Side-chain swaps in a minibinder against Fusarium 3-oxoacyl-[acyl-carrier protein] reductase

The target was 3-oxoacyl-[acyl-carrier protein] reductase from Fusarium.

Target sequence: MVYSLNTPATPSSQAVAPALAAAPLFCSPERAPLVLPWRILFSCITIAVDISDPLSIKTMVKATVEVFGRLDYAVNSAGDRVIGANLTGTFDSMKEEARQMLRQQPLDTSAPAQSQRGAIVNISSIAGLIGIRYSSAYVAFKHGVSGITKNFALDYPEIKVNAVAPGYIATPITSAPGEMSRNAREKVANWVPMKRFGQPEEVAETIVWLLSGRSNFVHGTLIAIDSGYTAQ

Starting binder: SRAEELRRALAEHGDANTVQLIAVPPEDGEELKEKQKKLAKILRKLAEKAYKKAAKKAEEEGDPVAAAQAEVYKLQIEVFEEEENS

Predicted complex (target, then binder):
């Protein structure tokens, strides 16, 4: 099996699809009976931003706060084309988010003794937990995301910071006809224990749980969502 | 719609872009709509800056990633313009 260093679009597309799926779970009134009550009470905004420009990151956070008064939850999902810019941009995003959250009153979902002022979820990958052949730049980037997640959790105990590490997720790219889709299906058939792609919504449920008040002692960790791929 | 086109472009070209989710307290539909228009106006200017950078890089370097970024930012601008005028 041959992987091109320029075909990691599948891993990046897999990272973005879970972030896009989180918004309906976060803001759906039809999910009101669920035990995650804040999921149904928020408005969600999806923003494509150039994270290689620190000023754009600052402007985005400041505009959100100017309009809505605070920033409670953030999900950072970056592409992988330029490893230095994307890793640095993820760090800069977390820094601006944390700076704002530290200025705010604690979340309503935190107990007074917990003093939680916000929550951040980073989208890593199984490539942030293990090596993947022919994907060294992507592996380095996602291991970097794993590292800054751990360090931010230690430095900012009043901001809950975690990451998800998705495995093979169904996306338009992995579902389209062609060699890339065929290679992904072969990988899933031979190496994924459950023998199927995960759905973006299956990752999004964990993201929403990590942001919610039901995971307040889960801090600084990466949660594999991979059918047990990295357990073998 | 333009929002659906943007969502599809993000899913297909997300390796070139960053998606941020910002959850805010719920408000009534009229106040929320006014705030969304105000935010869309501010963020459209960010998207225009990002579009110009990506489009220039795509033209000068023939970079297919920059071209995909430019397409996403162009759709983002259009979505924000529709929101501003809704």
């Amino acid at each position: 099996m041959v992987y091109s260093l320029n075909t990691p679009a599948t891993p990046s597309s897999q990272a973005v699809a879970p972030a896009l799926a989180a918004a309906p779970l976060f803001c759906s009134p039809e999910r009101a009976p669920l035990v995650l009550p804040w999921r149904i009470l928020f408005s969600c905004i999806t923003i494509a931003v150039d994270i290689s420009d620190p000023l754009s990151i600052k402007t985005m956070v400041k505009a959100t706060v100017e309009v809505f008064g605070r920033l409670d939850y953030a999900v950072n999902s970056a592409g992988d084309r330029v490893i230095g810019a994307n890793l640095t941009g993820t760090f800069d995003s977390m820094k601006e988010e944390a700076r704002q959250m530290l200025r705010q009153q604690p979340l309503d979902t935190s107990a007074p003794a917990q003093s939680q002022r916000g929550a951040i979820v980073n989208i890593s990958s199984i490539a942030g937990l293990i090596g993947i052949r022919y994907s060294s730049a992507y592996v380095a980037f996602k291991h970097g995301v794993s590292g800054i997640t751990k360090n931010f959790a230690l430095d900012y105990p009043e901001i809950k910071v975690n990451a998800v590490a998705p495995g093979y997720i169904a996306t338009p790219i992995t579902s389209a006809p062609g060699e890339m889709s065929r290679n992904a299906r072969e990988k899933v058939a031979n190496w994924v224990p459950m023998k199927r792609f995960g759905q973006p919504e299956e990752v999004a449920e964990t993201i929403v749980w990590l942001l919610s008040g039901r995971s307040n002692f889960v801090h600084g960790t990466l949660i594999a969502i991979d059918s047990g791929y990295t357990a073998q | 719609s333009r929002a659906e086109e943007l969502r599809r472009a993000l899913a297909e070209h997300g390796d070139a872009n960053t998606v941020q989710l910002i959850a805010v307290p719920p408000e009534d539909g009229e106040e929320l709509k006014e705030k969304q228009k105000k935010l869309a106006k501010i963020l459209r200017k960010l998207a225009e800056k990002a579009y110009k950078k990506a489009a220039k890089k795509a033209e000068e370097e023939g970079d297919p990633v920059a071209a995909a970024q430019a397409e996403v930012y162009k759709l983002q601008i259009e979505v924000f313009e529709e929101e501003e005028n809704s």

All structures and binding effects reported here were computed, and remain to be confirmed by experiment.

The predicted affinity of the G14L/A23Y variant came out far behind that of the starting design. Binder G14 had grazed the target from a loop, and A23, on the binder's strand, had rested against target F26 and Y73. No reliable complex emerged. Either larger side chain may have been hard to accommodate.

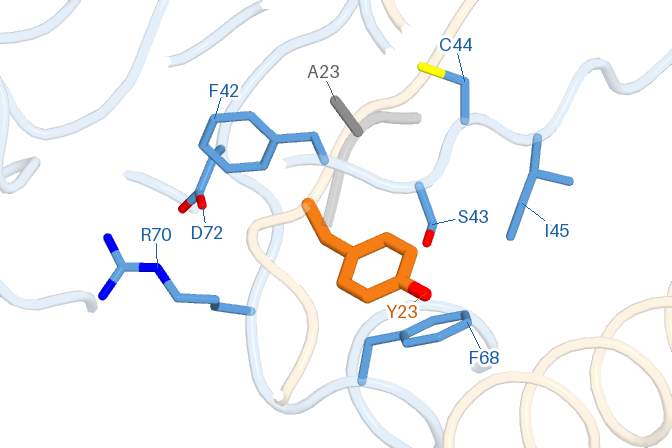
A23Y overlaid on the earlier pose near target F42, F68 and D72, with the old side chain gray, the new one orange and target residues blue. Throughout, dashed lines are the polar contacts of just the one model drawn; the text counts only contacts that most of the models share.

The I22L/K38L variant was predicted to bind less avidly than the starting design, still the current lead. Binder I22 had contacted target I47 and T64, and binder K38 had lain against target V67. The variant could not be placed with confidence, leaving the cause unclear.

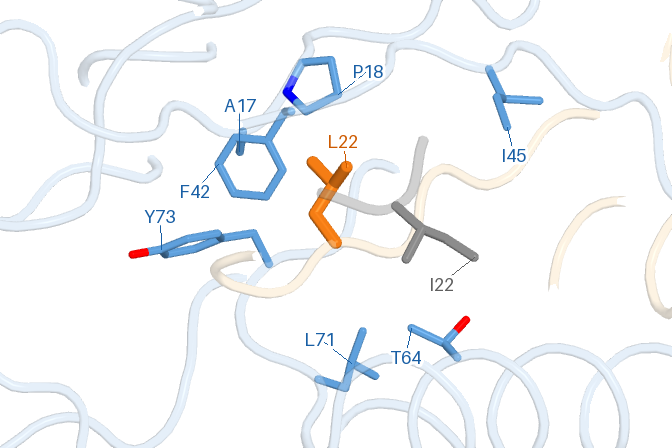
I22L among target F42, I45, T64 and Y73.

Checked in silico, L43A/L46E looked like a downgrade. On the binder's second helix, L43 had covered target I47 and M60, and L46 had met target S56, T59 and M60. The new pose was uncertain, but shortening one leucine and replacing the other with a charge plausibly weakened a hydrophobic patch.

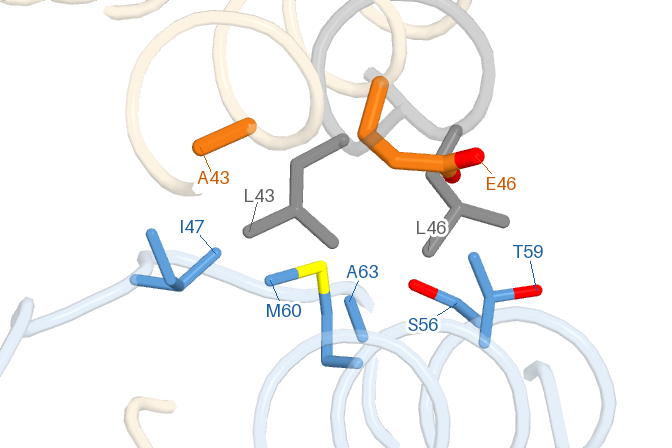
L43A and L46E beside target I47, S56, T59 and M60.

The Q20F/I42H variant lost predicted affinity. Binder Q20 had touched target M60 and hydrogen-bonded to target N76, while binder I42 had sat on target A63. A phenylalanine side chain cannot supply that bond and histidine is more polar than isoleucine, but without a dependable pose both explanations stayed tentative.

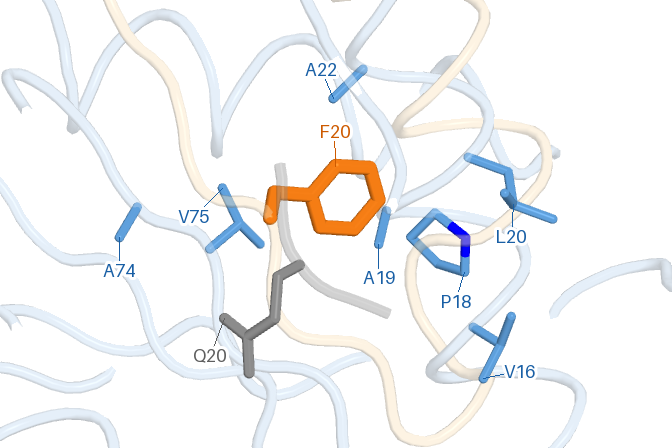
Q20F overlaid on the earlier pose near target A19, L20 and V75.

For V24Y/L43D/K53N, computed affinity fell far behind the current lead. Binder V24 had contacted target F68, and binder K53 had formed a salt bridge with target D50 and a hydrogen bond with S52. No pose was convincing. Placing aspartate at binder position 43, against nonpolar target I47 and M60, was one likely cost.

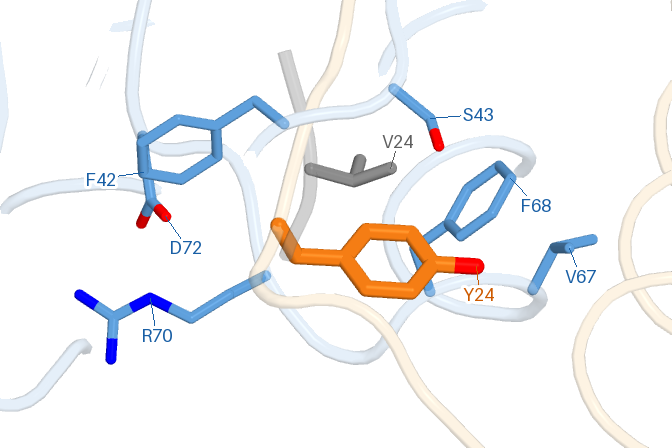
V24Y overlaid on the earlier pose near target F42, F68 and D72.

The A16I/Q20H variant was expected to bind more avidly than the current lead, and replaced it. Binder position 16 only skimmed the target before and after. Binder H20 left the glutamine's partners, target M60 and N76, for A19, T46 and V75, hydrogen-bonding to T46 and the backbones of A19 and V75. Binder L21 now met target M60 and V61, suggesting that the strand had slipped into a new register, with its side chains facing different partners.

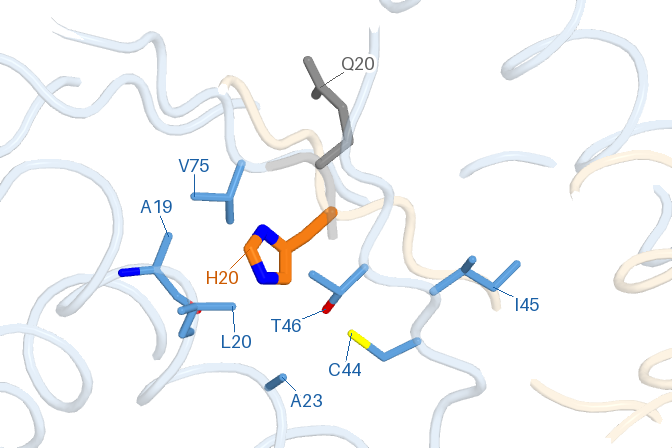
Q20H with target A19, T46 and V75.

In silico, V19I/A23V/V65I looked like an upgrade, and all three swaps were carried forward. Binder I19 retained the valine's contacts with target I47, V49 and M60. Binder V23 kept target F68 and added packing against S43, while binder I65 reached target V82 as well as R81. Modest nonpolar enlargement probably filled spare room, though no swap could be credited alone.

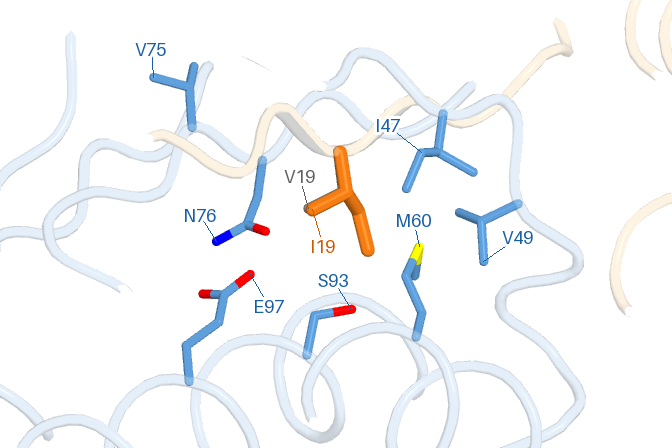
V19I with target I47, V49 and M60.

The H20A/I22V variant lost modelled affinity. Binder A20 kept the backbone bond to target V75 but none of the histidine's packing or its hydrogen bond to target T46. Binder V22 still met target F26, F42, C44 and Y73, but lost a backbone bond to D72. The missing histidine seemed the larger cost, although it was not tested separately.

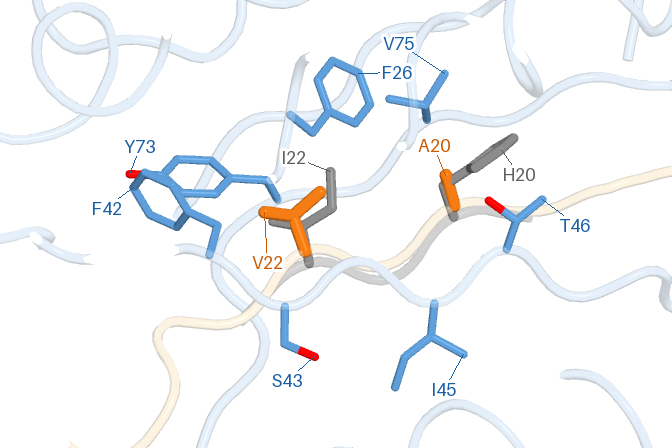
H20A and I22V with target F42, T46, Y73 and V75.

Set against the current lead, the predicted affinity of I42F/K49Y came out far behind. Binder F42 extended beyond target A63 to E66 and V67, whereas binder Y49 gave up the lysine's salt bridge to target D53. The binder shifted, losing loop hydrogen bonds to target D80 and R81, and the wider packing apparently did not compensate.

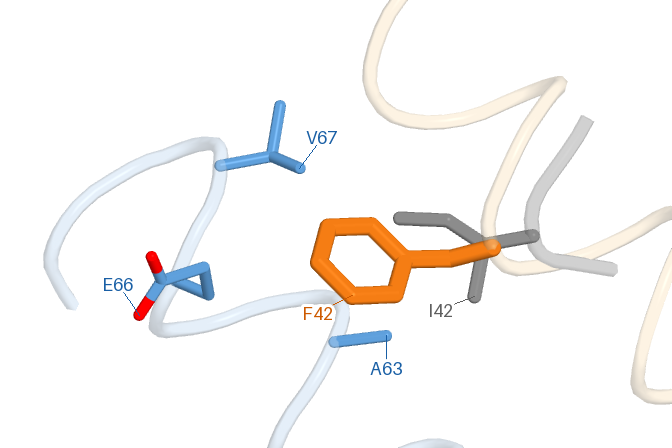
I42F facing target A63, E66 and V67.

The N17F/L43I variant was predicted to bind far less avidly than the current lead. Binder N17 had hydrogen-bonded to target N86 and the backbones of V49 and G79, but phenylalanine merely leaned on target A48 in a displaced pose. Binder I43 preserved contact with target I47 and M60, so the lost polar network was the likelier cause.

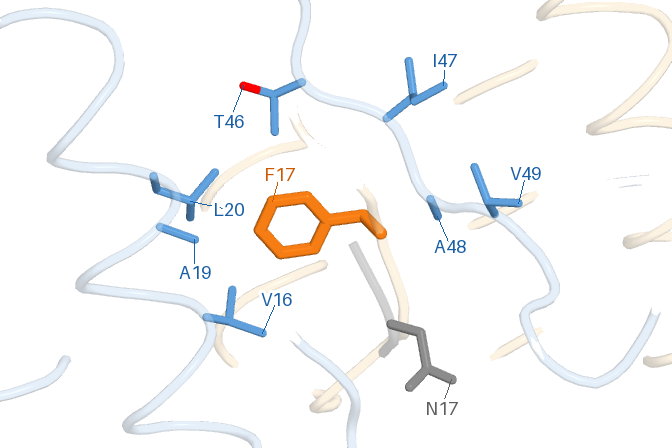
N17F near target I47, A48 and V49.

Evaluated computationally, I19Y/I65E looked like a downgrade. Binder Y19 kept the isoleucine's partners, and binder E65 traded contact with target V82 for a salt bridge to R81. The pose moved, however, and binder H20 lost its backbone bond to target V75. Disturbed strand pairing may have outweighed the new charge pair.

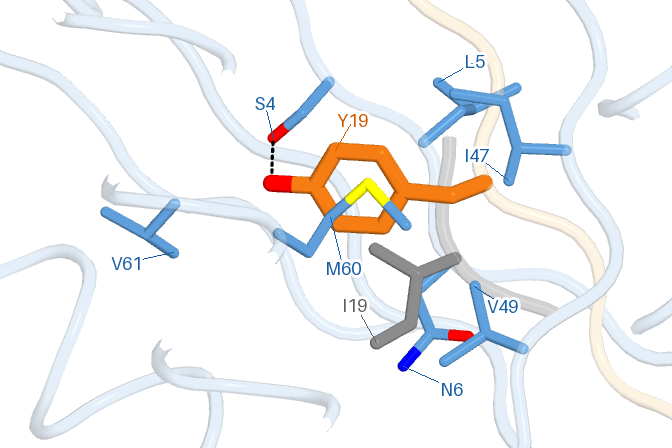
I19Y with target I47, V49 and M60.

The N17T/I22N/L32T variant lost a great deal of predicted affinity. The swaps replaced the binder's hydrogen-bonding N17 and put polar groups where binder I22 had met target F26, F42 and Y73 and binder L32 had met target F68. Those aromatic surfaces probably preferred nonpolar partners, but no trustworthy pose was available to show it.

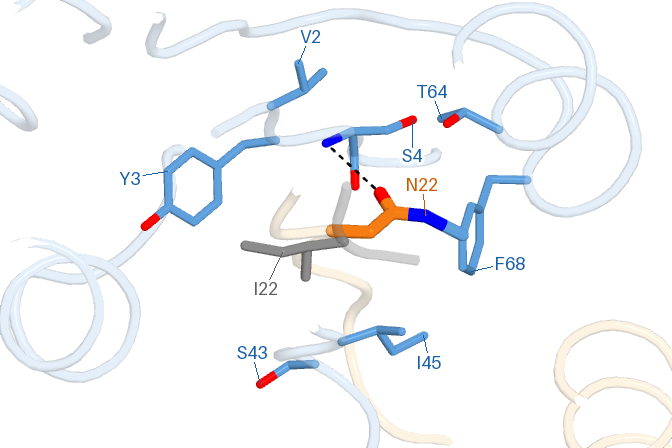
I22N near target S43, I45, T64 and F68.

The computed affinity of G14P/V24R came out far ahead of the current lead, and both swaps were kept. Binder P14 retained the backbone bond to target D80 and also packed against it. At binder position 24, arginine kept contact with target F42, gave up I40, and replaced a backbone hydrogen bond to D72 with salt bridges to target D72 and D108. Charge pairing and a stiffer loop could each have contributed.

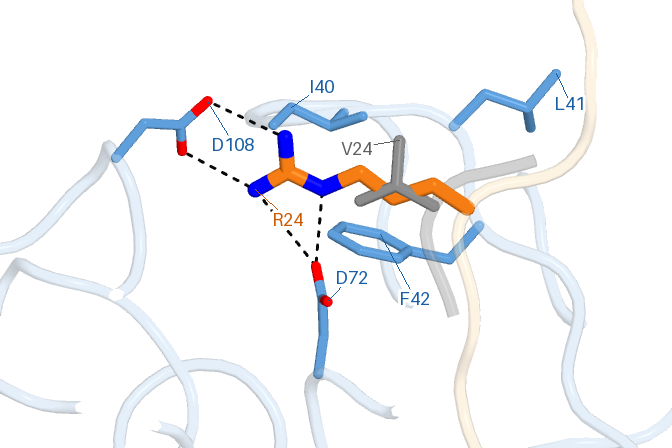
V24R with target F42, D72 and D108.

The D15N/K53R variant was expected to bind about as well as the current lead, and was not adopted. Binder N15 exchanged a salt bridge with target R81 for a hydrogen bond to its backbone. Binder R53 exchanged a hydrogen bond with target S52 for a salt bridge to D50. The two trades may have cancelled.

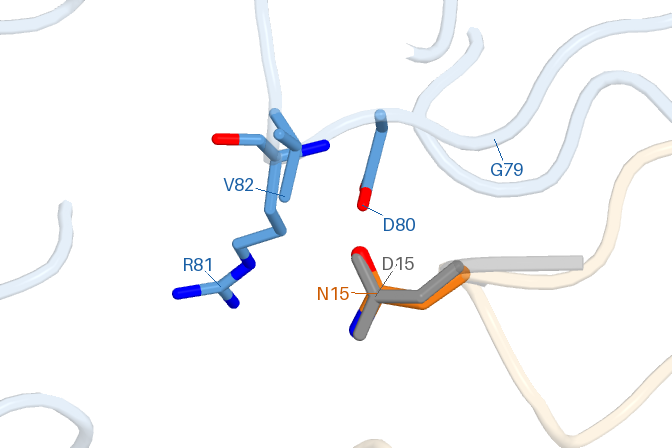
D15N beside target D80, R81 and V82.

Checked in silico, L21I/L46V looked like a large downgrade. Binder position 21 switched from target V61 to M60, and binder position 46 from target M60 to S56. Binder I22 and R24 both lost their bonds to target D72. Branching closer to the backbone may have disturbed the fit despite the similar chemistry.

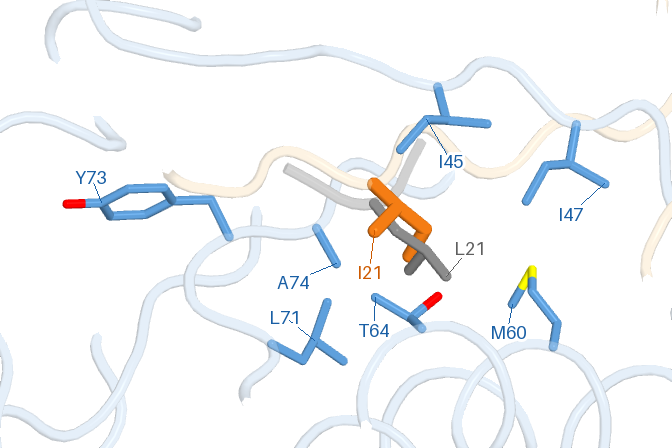
L21I with target I45, M60, T64 and L71.

The D28G/Q36H variant lost predicted affinity heavily. Neither original binder residue had touched the target consistently, nor did G28, while H36 gained contact with target F68. The contacts did not explain the drop.

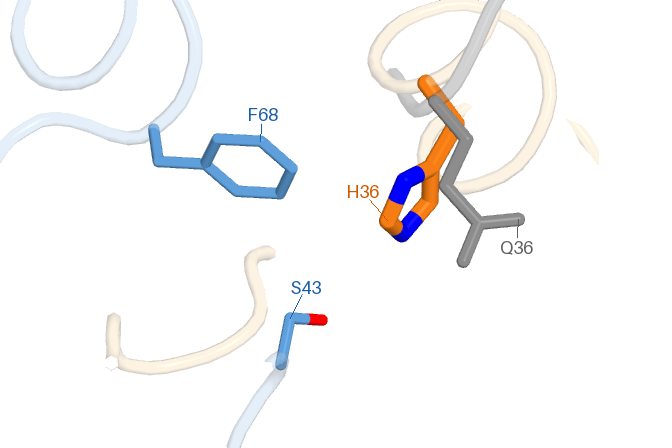
Q36H beside target S43 and F68.

For T18V/Q36H/Y73F, modelled affinity came out far behind the current lead. Binder V18 kept its backbone bond to target S77 and added contact with V16, and binder H36 reached target S43 and F68. Binder F73 lacked the hydroxyl that had bonded to the backbone of target V49. That loss may have mattered, and Q36H was also suspect, having appeared in two sharply weaker predictions.

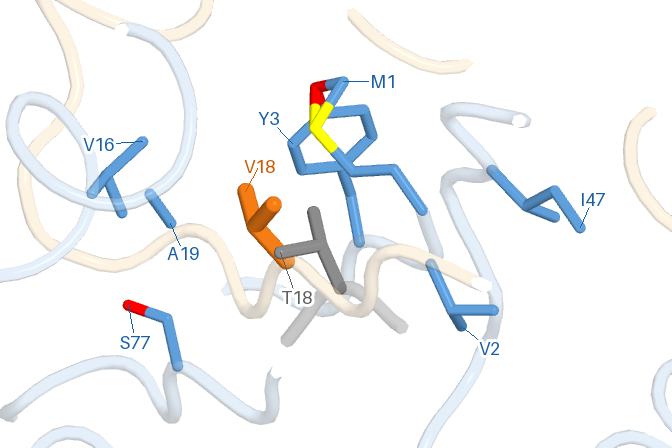
T18V with target V16 and S77.

The best design overall combined G14P, A16I, V19I, Q20H, A23V, V24R and V65I, and was predicted to bind far better than the starting design.

Final binder: SRAEELRRALAEHPDINTIHLIVRPPEDGEELKEKQKKLAKILRKLAEKAYKKAAKKAEEEGDPIAAAQAEVYKLQIEVFEEEENS

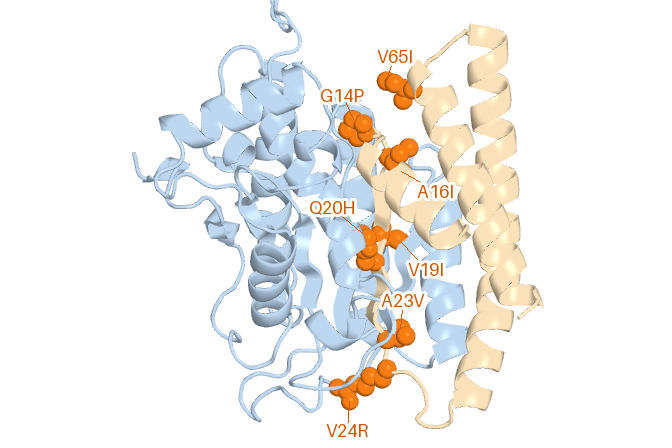
The final complex, with the target pale blue, the binder pale orange and side chains changed from the start as orange spheres.

The predictions favored a binder strand, positions 17 to 23, whose backbone paired with target S43 to V49 on one side and D72 to S77 on the other. Along it they favored hydrogen-bonding side chains at binder N17 and H20, and aliphatic ones at I19, L21, I22 and V23. Proline at binder position 14 and arginine at 24, the latter facing target D72 and D108, were favored as a pair. From the helices, binder L39, I42, L43 and L46 covered the surface around target M60, A63 and V67, supported by polar contacts from binder K49 and Y73. Binder positions 15 and 53 tolerated conservative changes.

The predictions disfavored variants with large aromatics at binder positions 17, 19, 23 or 42, acids at 43 or 46, or a truncated H20, as well as those carrying Q36H or even close substitutes for L21 and I22. Because every variant combined swaps, these preferences for individual positions remained inferences.